# Substitutions in a minibinder against a bacterial transcriptional regulator

The starting design was a 76-residue minibinder that set its β-strands and a long helix against a bacterial DNA-binding transcriptional regulator. All structures and binding outcomes described here were computed, and none was measured.

Target sequence: MTVTIRNSRELGEAIRAERLKRKLRQADLASMASVRQALISNLENGANSARADTFLKVLAALDMDLALVPRRKAEFNPTEY

Starting binder: FPEEMEMEIEIRSSKSGEVLVKADITLEADENGEVSMTLPPEGDNPQATFLLLWAAAILFEAFSERVRRLLEEAQQ

Modelled complex:
């Protein structure tokens, strides 16, 4: 289901919803991501979206990368056979 | 000024390059500078999904701040 988010509070609510859908506690998610539970709580409440440098350090510690991939446009040639 | 940004965000394993989770993200600003983001997450990995949503939060705030700055400049 597509979710439209217009501010940090709504984004935090979306994060909380995804956690609850998966039946995880904030502490469970914090442990899984190797961050403090307070960080999860702050993100979910919209009080602090966390700095990019902190995020990148967490990714590196988990042996993960963030990729921003150009989306294929479907304007004129919507499908490649 | 870009009114819309579309991208696929992926969280990948650094060791294998395997995509653990992805989402097609659209960021839009209307004429009033109000920003919205569409976020359909795809994937089963809870850890990677959280990280993807965290990355989306960072992008949302960065895009919102840029839109706000550009509107302030236009009012000069």
């Amino acid at each position: 289901m597509t979710v439209t988010i217009r501010n940090s509070r709504e984004l935090g609510e979306a994060i909380r919803a995804e956690r609850l859908k998966r039946k995880l506690r904030q502490a469970d998610l914090a442990s899984m991501a190797s961050v403090r539970q307070a960080l999860i709580s702050n993100l979910e409440n919209g009080a602090n979206s966390a700095r990019a440098d902190t995020f990148l350090k967490v990714l590196a510690a988990l042996d993960m990368d963030l990729a921003l991939v150009p989306r294929r446009k479907a304007e004129f040639n919507p499908t490649e056979y | 000024f870009p009114e819309e940004m579309e991208m696929e965000i992926e969280i990948r394993s650094s060791k294998s390059g395997e995509v653990l989770v992805k989402a097609d993200i659209t960021l839009e600003a209307d004429e009033n500078g109000e920003v919205s983001m569409t976020l359909p997450p795809e994937g089963d990995n809870p850890q990677a999904t959280f990280l993807l949503l965290w990355a989306a939060a960072i992008l949302f705030e960065a895009f919102s701040e840029r839109v706000r700055r550009l509107l302030e400049e236009a009012q000069q």

The binder's first strand paired, backbone to backbone, with target Asp65, Ala67 and Val69, and its third strand with target Val3 and Ile5. Its helix lay against the target's helices, where binder Phe50, Leu51 and Trp54 met a hydrophobic surface that included target Ile15, Leu43 and Phe55. Each trial made substitutions in the best binder so far, called the reference, and was judged against it.

## Trial 1: lysine in place of Ser14, valine in place of Leu53

In the Lys14/Val53 variant, predicted recognition of the target was poorer. Ser14, in a loop, had hydrogen-bonded to target Asp63, Met64 and Asp65, while helical Leu53 had rested on target Ile15 and Glu18. Lysine may have disrupted that polar network, and valine suits helices poorly, but the variant could not be placed reliably enough to tell. The starting design remained the reference.

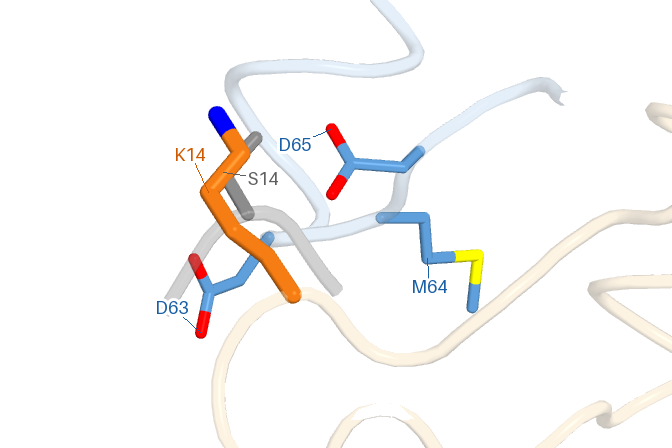
Lysine in place of Ser14 near target Asp63, Met64 and Asp65, with the old side chain gray, the new orange and target residues blue. Throughout, dashed lines are the polar contacts of just the one model drawn; the text goes by what most predictions agree on, which may be fewer bonds.

## Trial 2: aspartate in place of Ser13, tyrosine in place of Leu53

Following these substitutions, the target was expected to be bound better than by the reference. Position 13, on the first strand, only grazed target Asp63 with either side chain. Tyr53 kept leucine's contacts and also reached target Leu11 and Ala14. Its larger ring plausibly covered more of that helical surface, although it was not tested alone. This variant became the reference.

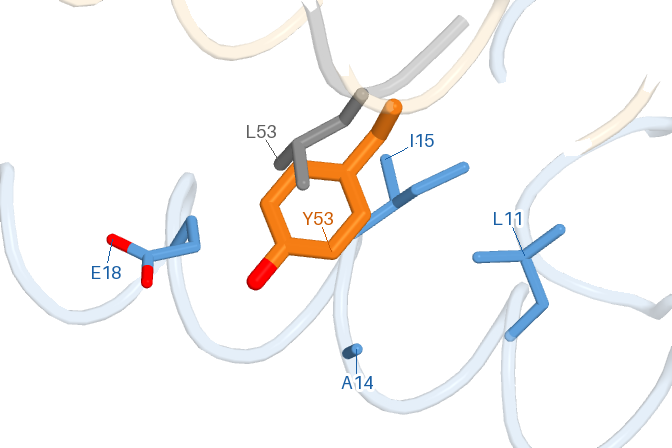
Tyrosine in place of Leu53, with target Leu11, Ala14, Ile15 and Glu18.

## Trial 3: histidine in place of Glu4, isoleucine in place of Met37, aspartate in place of Pro40

This variant's computed affinity was higher than the reference's. On the first strand, His4 exchanged a salt bridge with target Lys73 for a hydrogen bond to target Arg72. Ile37, whose β-branched side chain suits strands, stayed paired with target Ile5 but lost target Leu11. Loop residue Asp40 settled against target Thr2, and Tyr53 gained a hydrogen bond to target Glu18. The contributions could not be separated, and all three substitutions were carried forward.

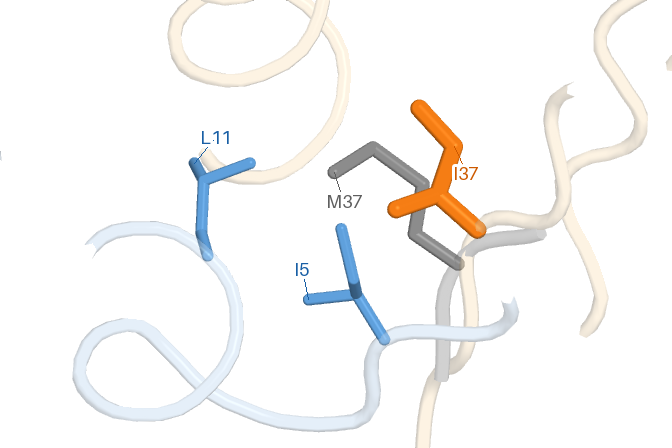
Isoleucine in place of Met37, with target Ile5 and Leu11.

## Trial 4: asparagine in place of Glu3, arginine in place of Glu10, aspartate in place of Leu51

These substitutions greatly weakened predicted binding and were discarded. Position 3 had no lasting contact in either form, and Arg10 kept the backbone bond to target Ala67 while adding contact with target Val69. Leu51 had lain against target Phe55 and Leu59, whereas aspartate reached only the latter. Burying a charge among hydrophobic side chains was the likeliest cost.

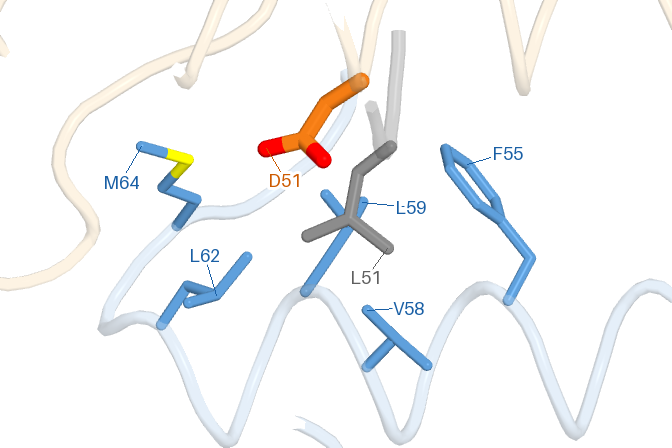
Aspartate in place of Leu51, with target Phe55, Leu59 and their neighbours.

## Trial 5: isoleucine in place of Pro41, tyrosine in place of Arg66

This pair, compared with the reference, was predicted to reduce affinity. Loop residue Ile41 formed a backbone hydrogen bond with target Met1, which proline had only brushed, and helical position 66 still made no stable contact. Elsewhere, Ile11 lost target Leu59 and Leu66, perhaps outweighing the new bond. Neither substitution was kept.

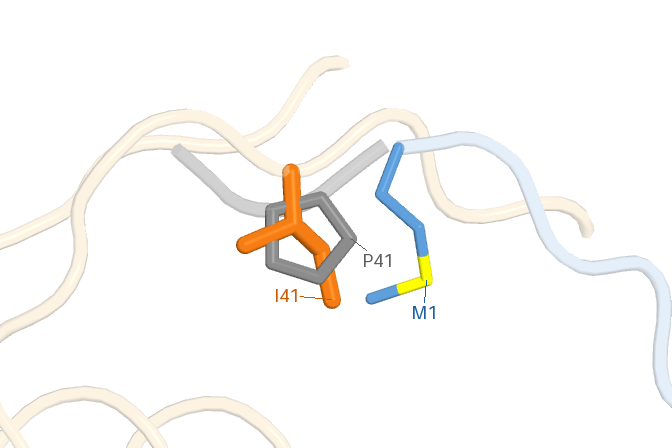
Isoleucine in place of Pro41, with target Met1.

## Trial 6: phenylalanine in place of Ile11, tyrosine in place of Gly43, phenylalanine in place of Ala48

In this variant, modelled recognition was far poorer, and the reference stood. Phe11, on the first strand, added target Phe55 to isoleucine's partners, target Leu59, Met64 and Leu66. Helical Phe48 still touched target Met64, while Tyr43 lost glycine's faint contact with target Arg22. Gln47 and Thr49 also lost packing, suggesting that the added bulk displaced the start of the binder's helix.

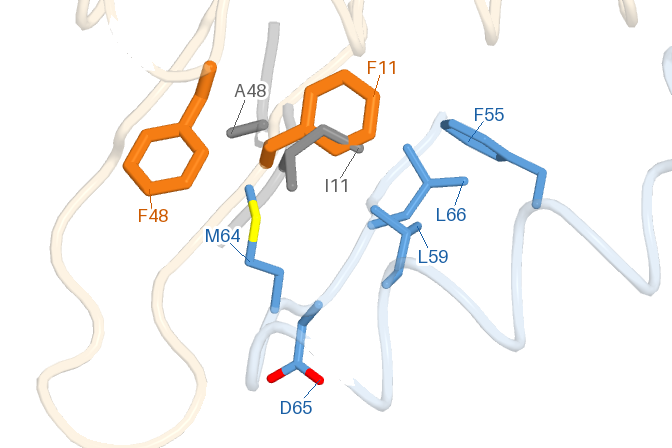
Phenylalanine in place of both Ile11 and Ala48, with target Phe55, Leu59, Met64 and Leu66.

## Trial 7: proline in place of Val35, leucine in place of Tyr53

Following these changes, the target was expected to be bound far worse than by the reference. Leu53 gave up target Ala14 and the hydrogen bond to target Glu18. Position 35 still only skimmed target Ile5 and Arg6, but proline lacks a backbone amide hydrogen and may have disturbed the third strand. Both were dropped.

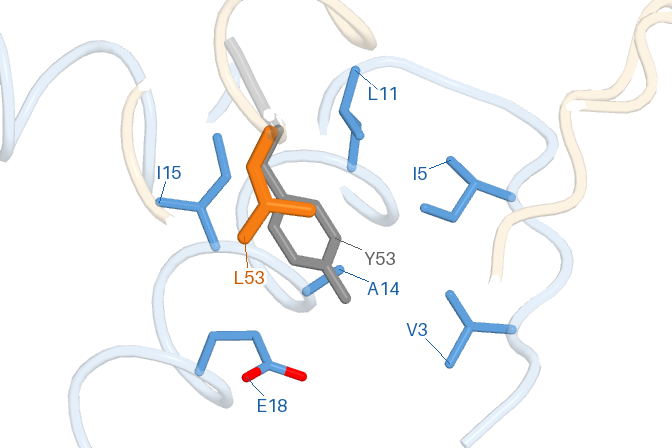
Leucine in place of Tyr53, with target Ala14, Ile15 and Glu18.

## Trial 8: glutamate in place of His4, glutamine in place of Val35, leucine in place of Tyr53

Computed affinity for this variant was much lower than for the reference, which was retained. Glu4 lost the bond to target Arg72, and Leu53 again lost tyrosine's extra contacts. Gln35 touched the target as lightly as valine had, so any cost there probably arose within the binder's own sheet.

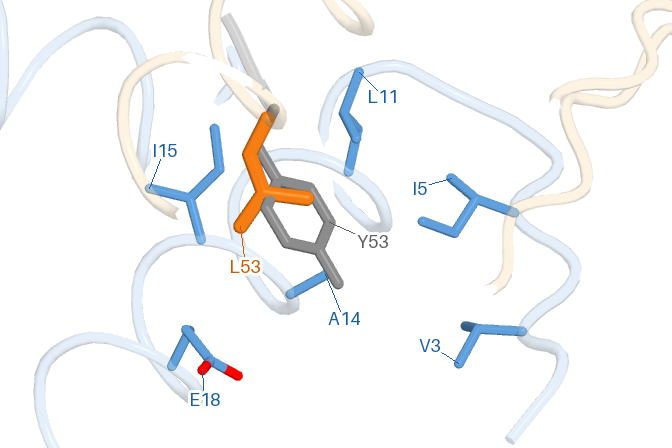
Leucine in place of Tyr53, near target Leu11, Ala14, Ile15 and Glu18.

## Trial 9: asparagine in place of Arg12, methionine in place of Ala55

These substitutions had essentially no effect on predicted binding and were not adopted. Asn12 kept the strand pairing with target Asp65, a bond that uses no side-chain atoms. Helical Met55 stayed on target Phe55 and reached target Leu66, but Ile11 lost that same leucine, so one contact may simply have replaced another.

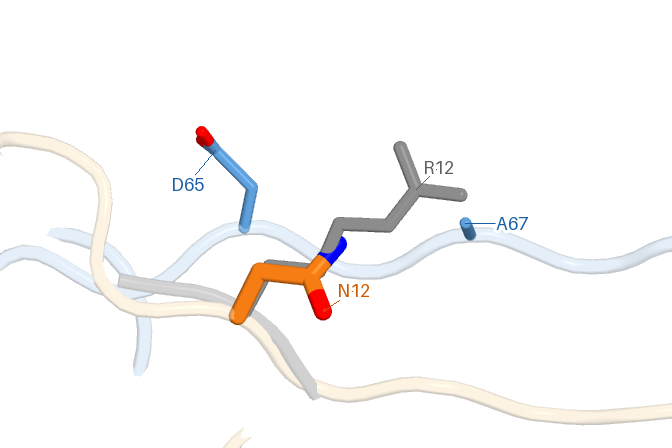
Asparagine in place of Arg12, with target Asp65 and Ala67.

## Trial 10: isoleucine in place of Phe50, valine in place of Arg69

Compared with the reference, this pair of helix substitutions was predicted to reduce affinity sharply. Phe50 had nestled among target Leu29, Ala33, Ile40 and Leu43, whereas isoleucine met only target Arg19 and Leu29. Binder position 69 had no persistent contact either way, so an underfilled hydrophobic pocket was the likelier cause. The reference was unchanged.

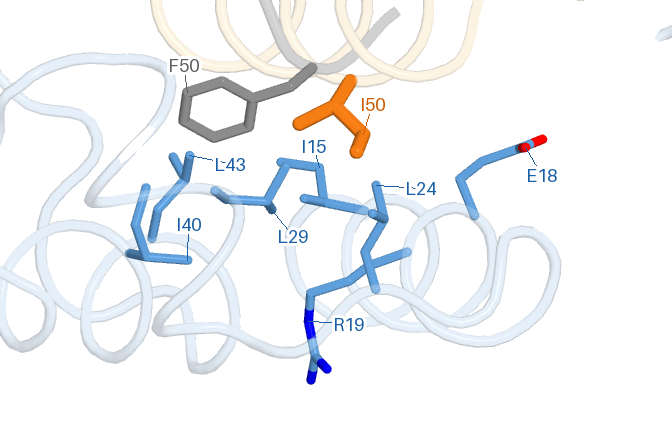
Isoleucine in place of Phe50, with target Arg19, Leu29, Ile40 and Leu43.

## Trial 11: glutamate in place of His4, methionine in place of Ile37, leucine in place of Tyr53

With these three starting residues restored, predicted recognition was poorer, and the variant was set aside. Met37 regained target Leu11, but the hydrogen bonds to target Arg72 and Glu18 disappeared, as did contact with target Ala14. The decline was smaller than in trial 8, hinting that losing Val35 had mattered there or that methionine partly compensated here.

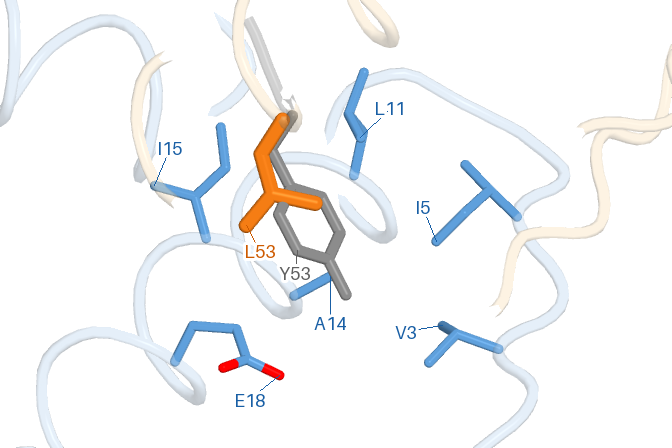
Leucine in place of Tyr53, beside target Ala14, Ile15 and Glu18.

## Trial 12: valine in place of both Met5 and Ile9

Following these first-strand substitutions, the target was expected to be bound about as well as by the reference. Val5 gained only a glancing contact with target Lys73. Val9 lay against target Leu68 as isoleucine had, suggesting that a smaller branched side chain sufficed. Neither was carried forward.

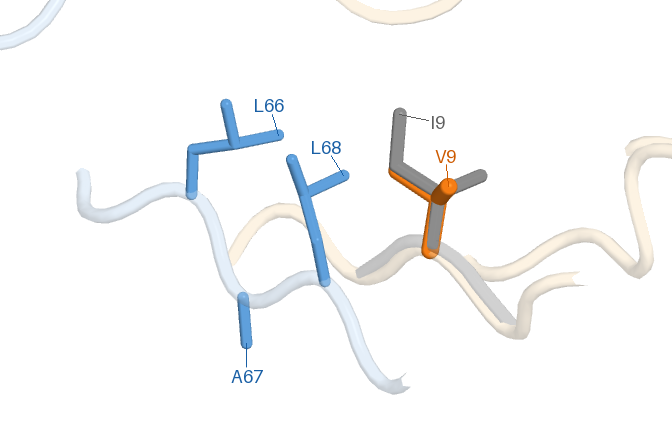
Valine in place of Ile9, with target Leu66, Ala67 and Leu68.

## Trial 13: arginine in place of Leu39, lysine in place of Asp40, glutamate in place of Asp44

This variant's modelled affinity was far lower than the reference's, and it was discarded. Arg39 preserved the third strand's backbone bond to target Val3. In the adjoining loop, Lys40 loosened the contact with target Thr2, and Glu44 lost a marginal one with target Arg22. These small changes hardly explained the decline, though a charge at position 39 may have suited its hydrophobic surroundings poorly.

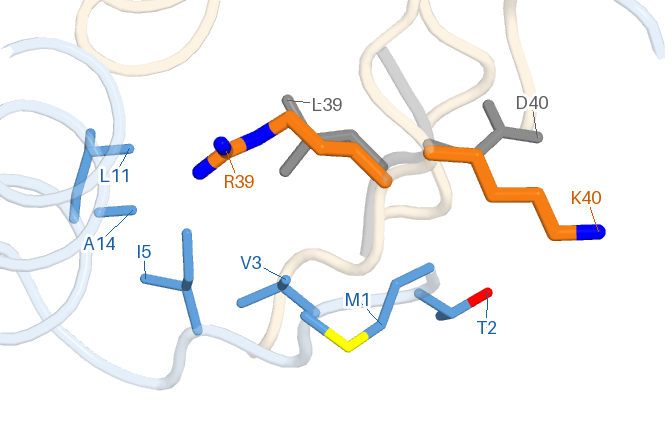
Arginine in place of Leu39 and lysine in place of Asp40, with target Met1, Thr2, Val3 and Ile5.

## Trial 14: tyrosine in place of both Met5 and Glu8

The two tyrosines improved predicted binding, giving a new reference. Tyr5, like methionine, had no lasting target contact, and Tyr8 kept the backbone bond to target Val69. Binder Met7 and Leu59, however, both gained contact with target Leu68. Tyrosine favors β-structure and may have steadied the first strand, but its own contacts did not explain the gain.

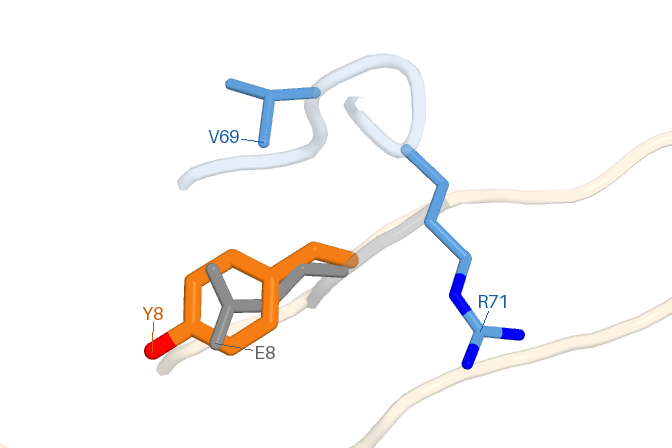
Tyrosine in place of Glu8, with target Val69 and Arg71.

## Trial 15: asparagine in place of Tyr8, proline in place of Ala57

This pair was predicted to reduce affinity greatly relative to the reference and was not kept. Asn8 remained paired with target Val69, although Met7 lost target Leu68. Pro57 kept alanine's contact with target Leu11 and added target Ala50. Proline interrupts a helix's hydrogen bonding and asparagine is a weak strand former, so either could have unsettled the fold.

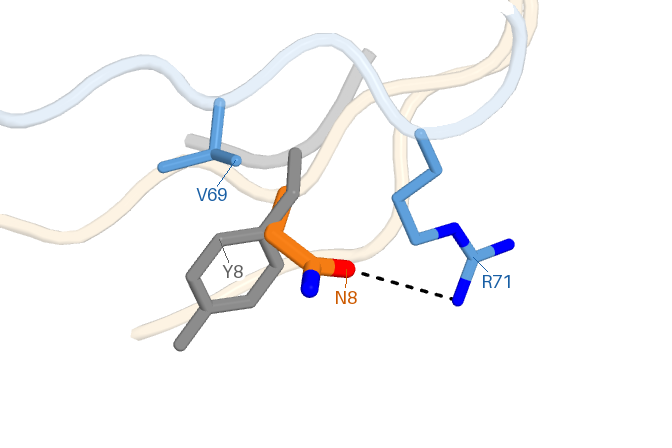
Asparagine in place of Tyr8, with target Val69 and Arg71.

## Trial 16: phenylalanine in place of Leu51, histidine in place of Tyr53, threonine in place of Ala57

In this helix variant, computed recognition was far poorer, and the reference stood. Phe51 spread beyond target Phe55 to neighbours including target Val58, Leu59 and Leu62. His53 kept tyrosine's packing partners, while Thr57 only grazed target Leu11. Binder Gly43 and Pro46 lost contacts with target Arg22 and Leu24, respectively, so crowding may have shifted the helix.

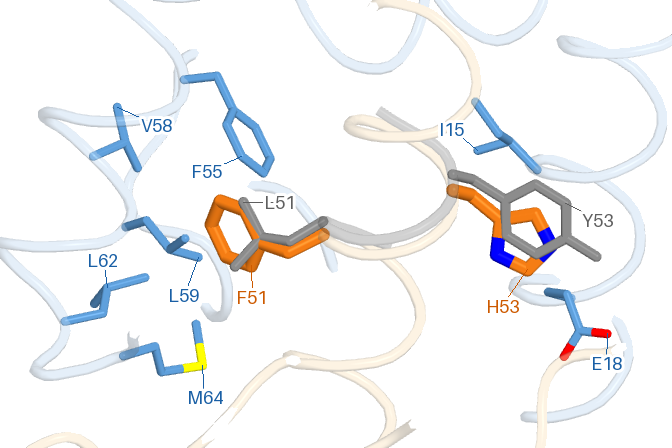
Phenylalanine in place of Leu51 and histidine in place of Tyr53, with target Ile15, Glu18, Phe55 and Leu59.

## Trial 17: lysine in place of Ile11, tryptophan in place of Asp44

Following these substitutions, the target was expected to be bound far worse than by the reference. No dependable arrangement of the complex emerged. Ile11 had sat among target Leu59, Met64 and Leu66, whereas Asp44 had scarcely reached target Arg22, making a buried lysine charge the more probable cause. Both were rejected.

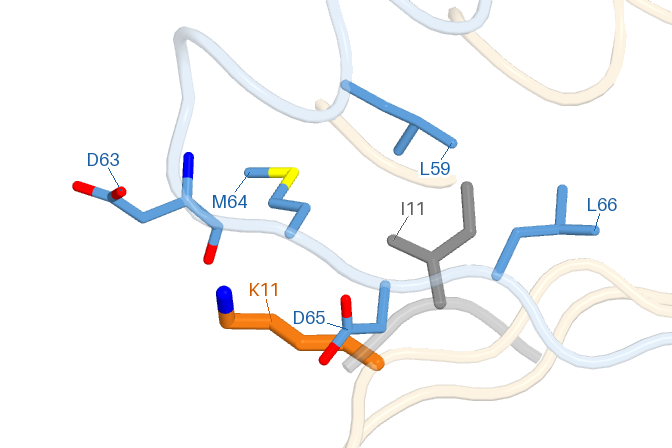
Lysine in place of Ile11, overlaid on the reference's pose, with target Leu59, Met64 and Leu66.

## Trial 18: tryptophan in place of Ser36, serine in place of Thr38

Predicted affinity for this third-strand variant was similar to the reference's. Trp36 lay against target Thr4 and Arg6, which serine had only brushed, and Ser38 kept threonine's hydrogen bond to target Thr4. Covering this polar patch apparently added little, and neither substitution was retained.

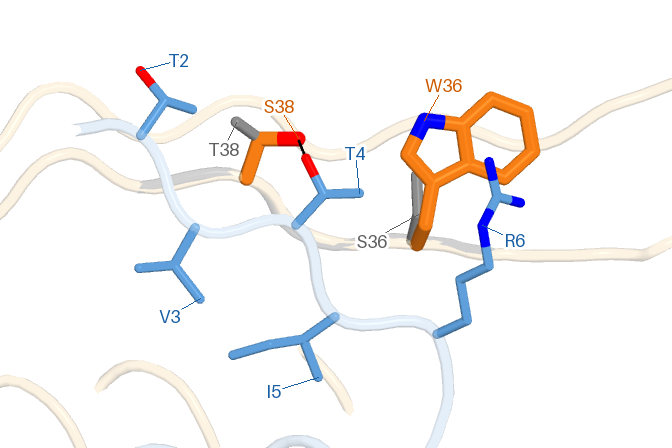
Tryptophan in place of Ser36 and serine in place of Thr38, with target Thr4, Ile5 and Arg6.

## The resulting design and what the target favors

The best design was that of trial 14, predicted to bind far better than the start. It carried His4, Tyr5, Tyr8, Asp13, Ile37, Asp40 and Tyr53.

Final binder: FPEHYEMYIEIRDSKSGEVLVKADITLEADENGEVSITLDPEGDNPQATFLLYWAAAILFEAFSERVRRLLEEAQQ

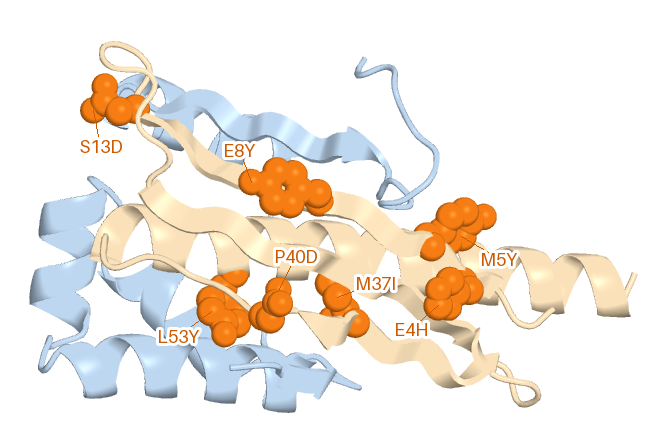
The final complex, with the target pale blue, the binder pale orange and side chains that differ from the start as orange spheres.

The predictions favored a binder that paired with both target strands, through residues 6 to 12 on one side and 37 and 39 on the other, with small, polar Ser14 bonding around target Asp63. Strand-forming side chains suited these segments, and positions 9, 12, 36 and 38 tolerated the changes tried.

In the hydrophobic centre, the predictions favored aliphatic Ile11 and Leu51, aromatic Phe50, Tyr53 across target Ala14, Ile15 and Glu18, and a small alanine at 57. Trp54, never varied, remained against target Leu43 and Phe55. Although substitutions were always tested in groups, the predictions argued against charges at 11, 39 or 51, extra bulk around 11, 48 and 51, and proline within the third strand or mid-helix.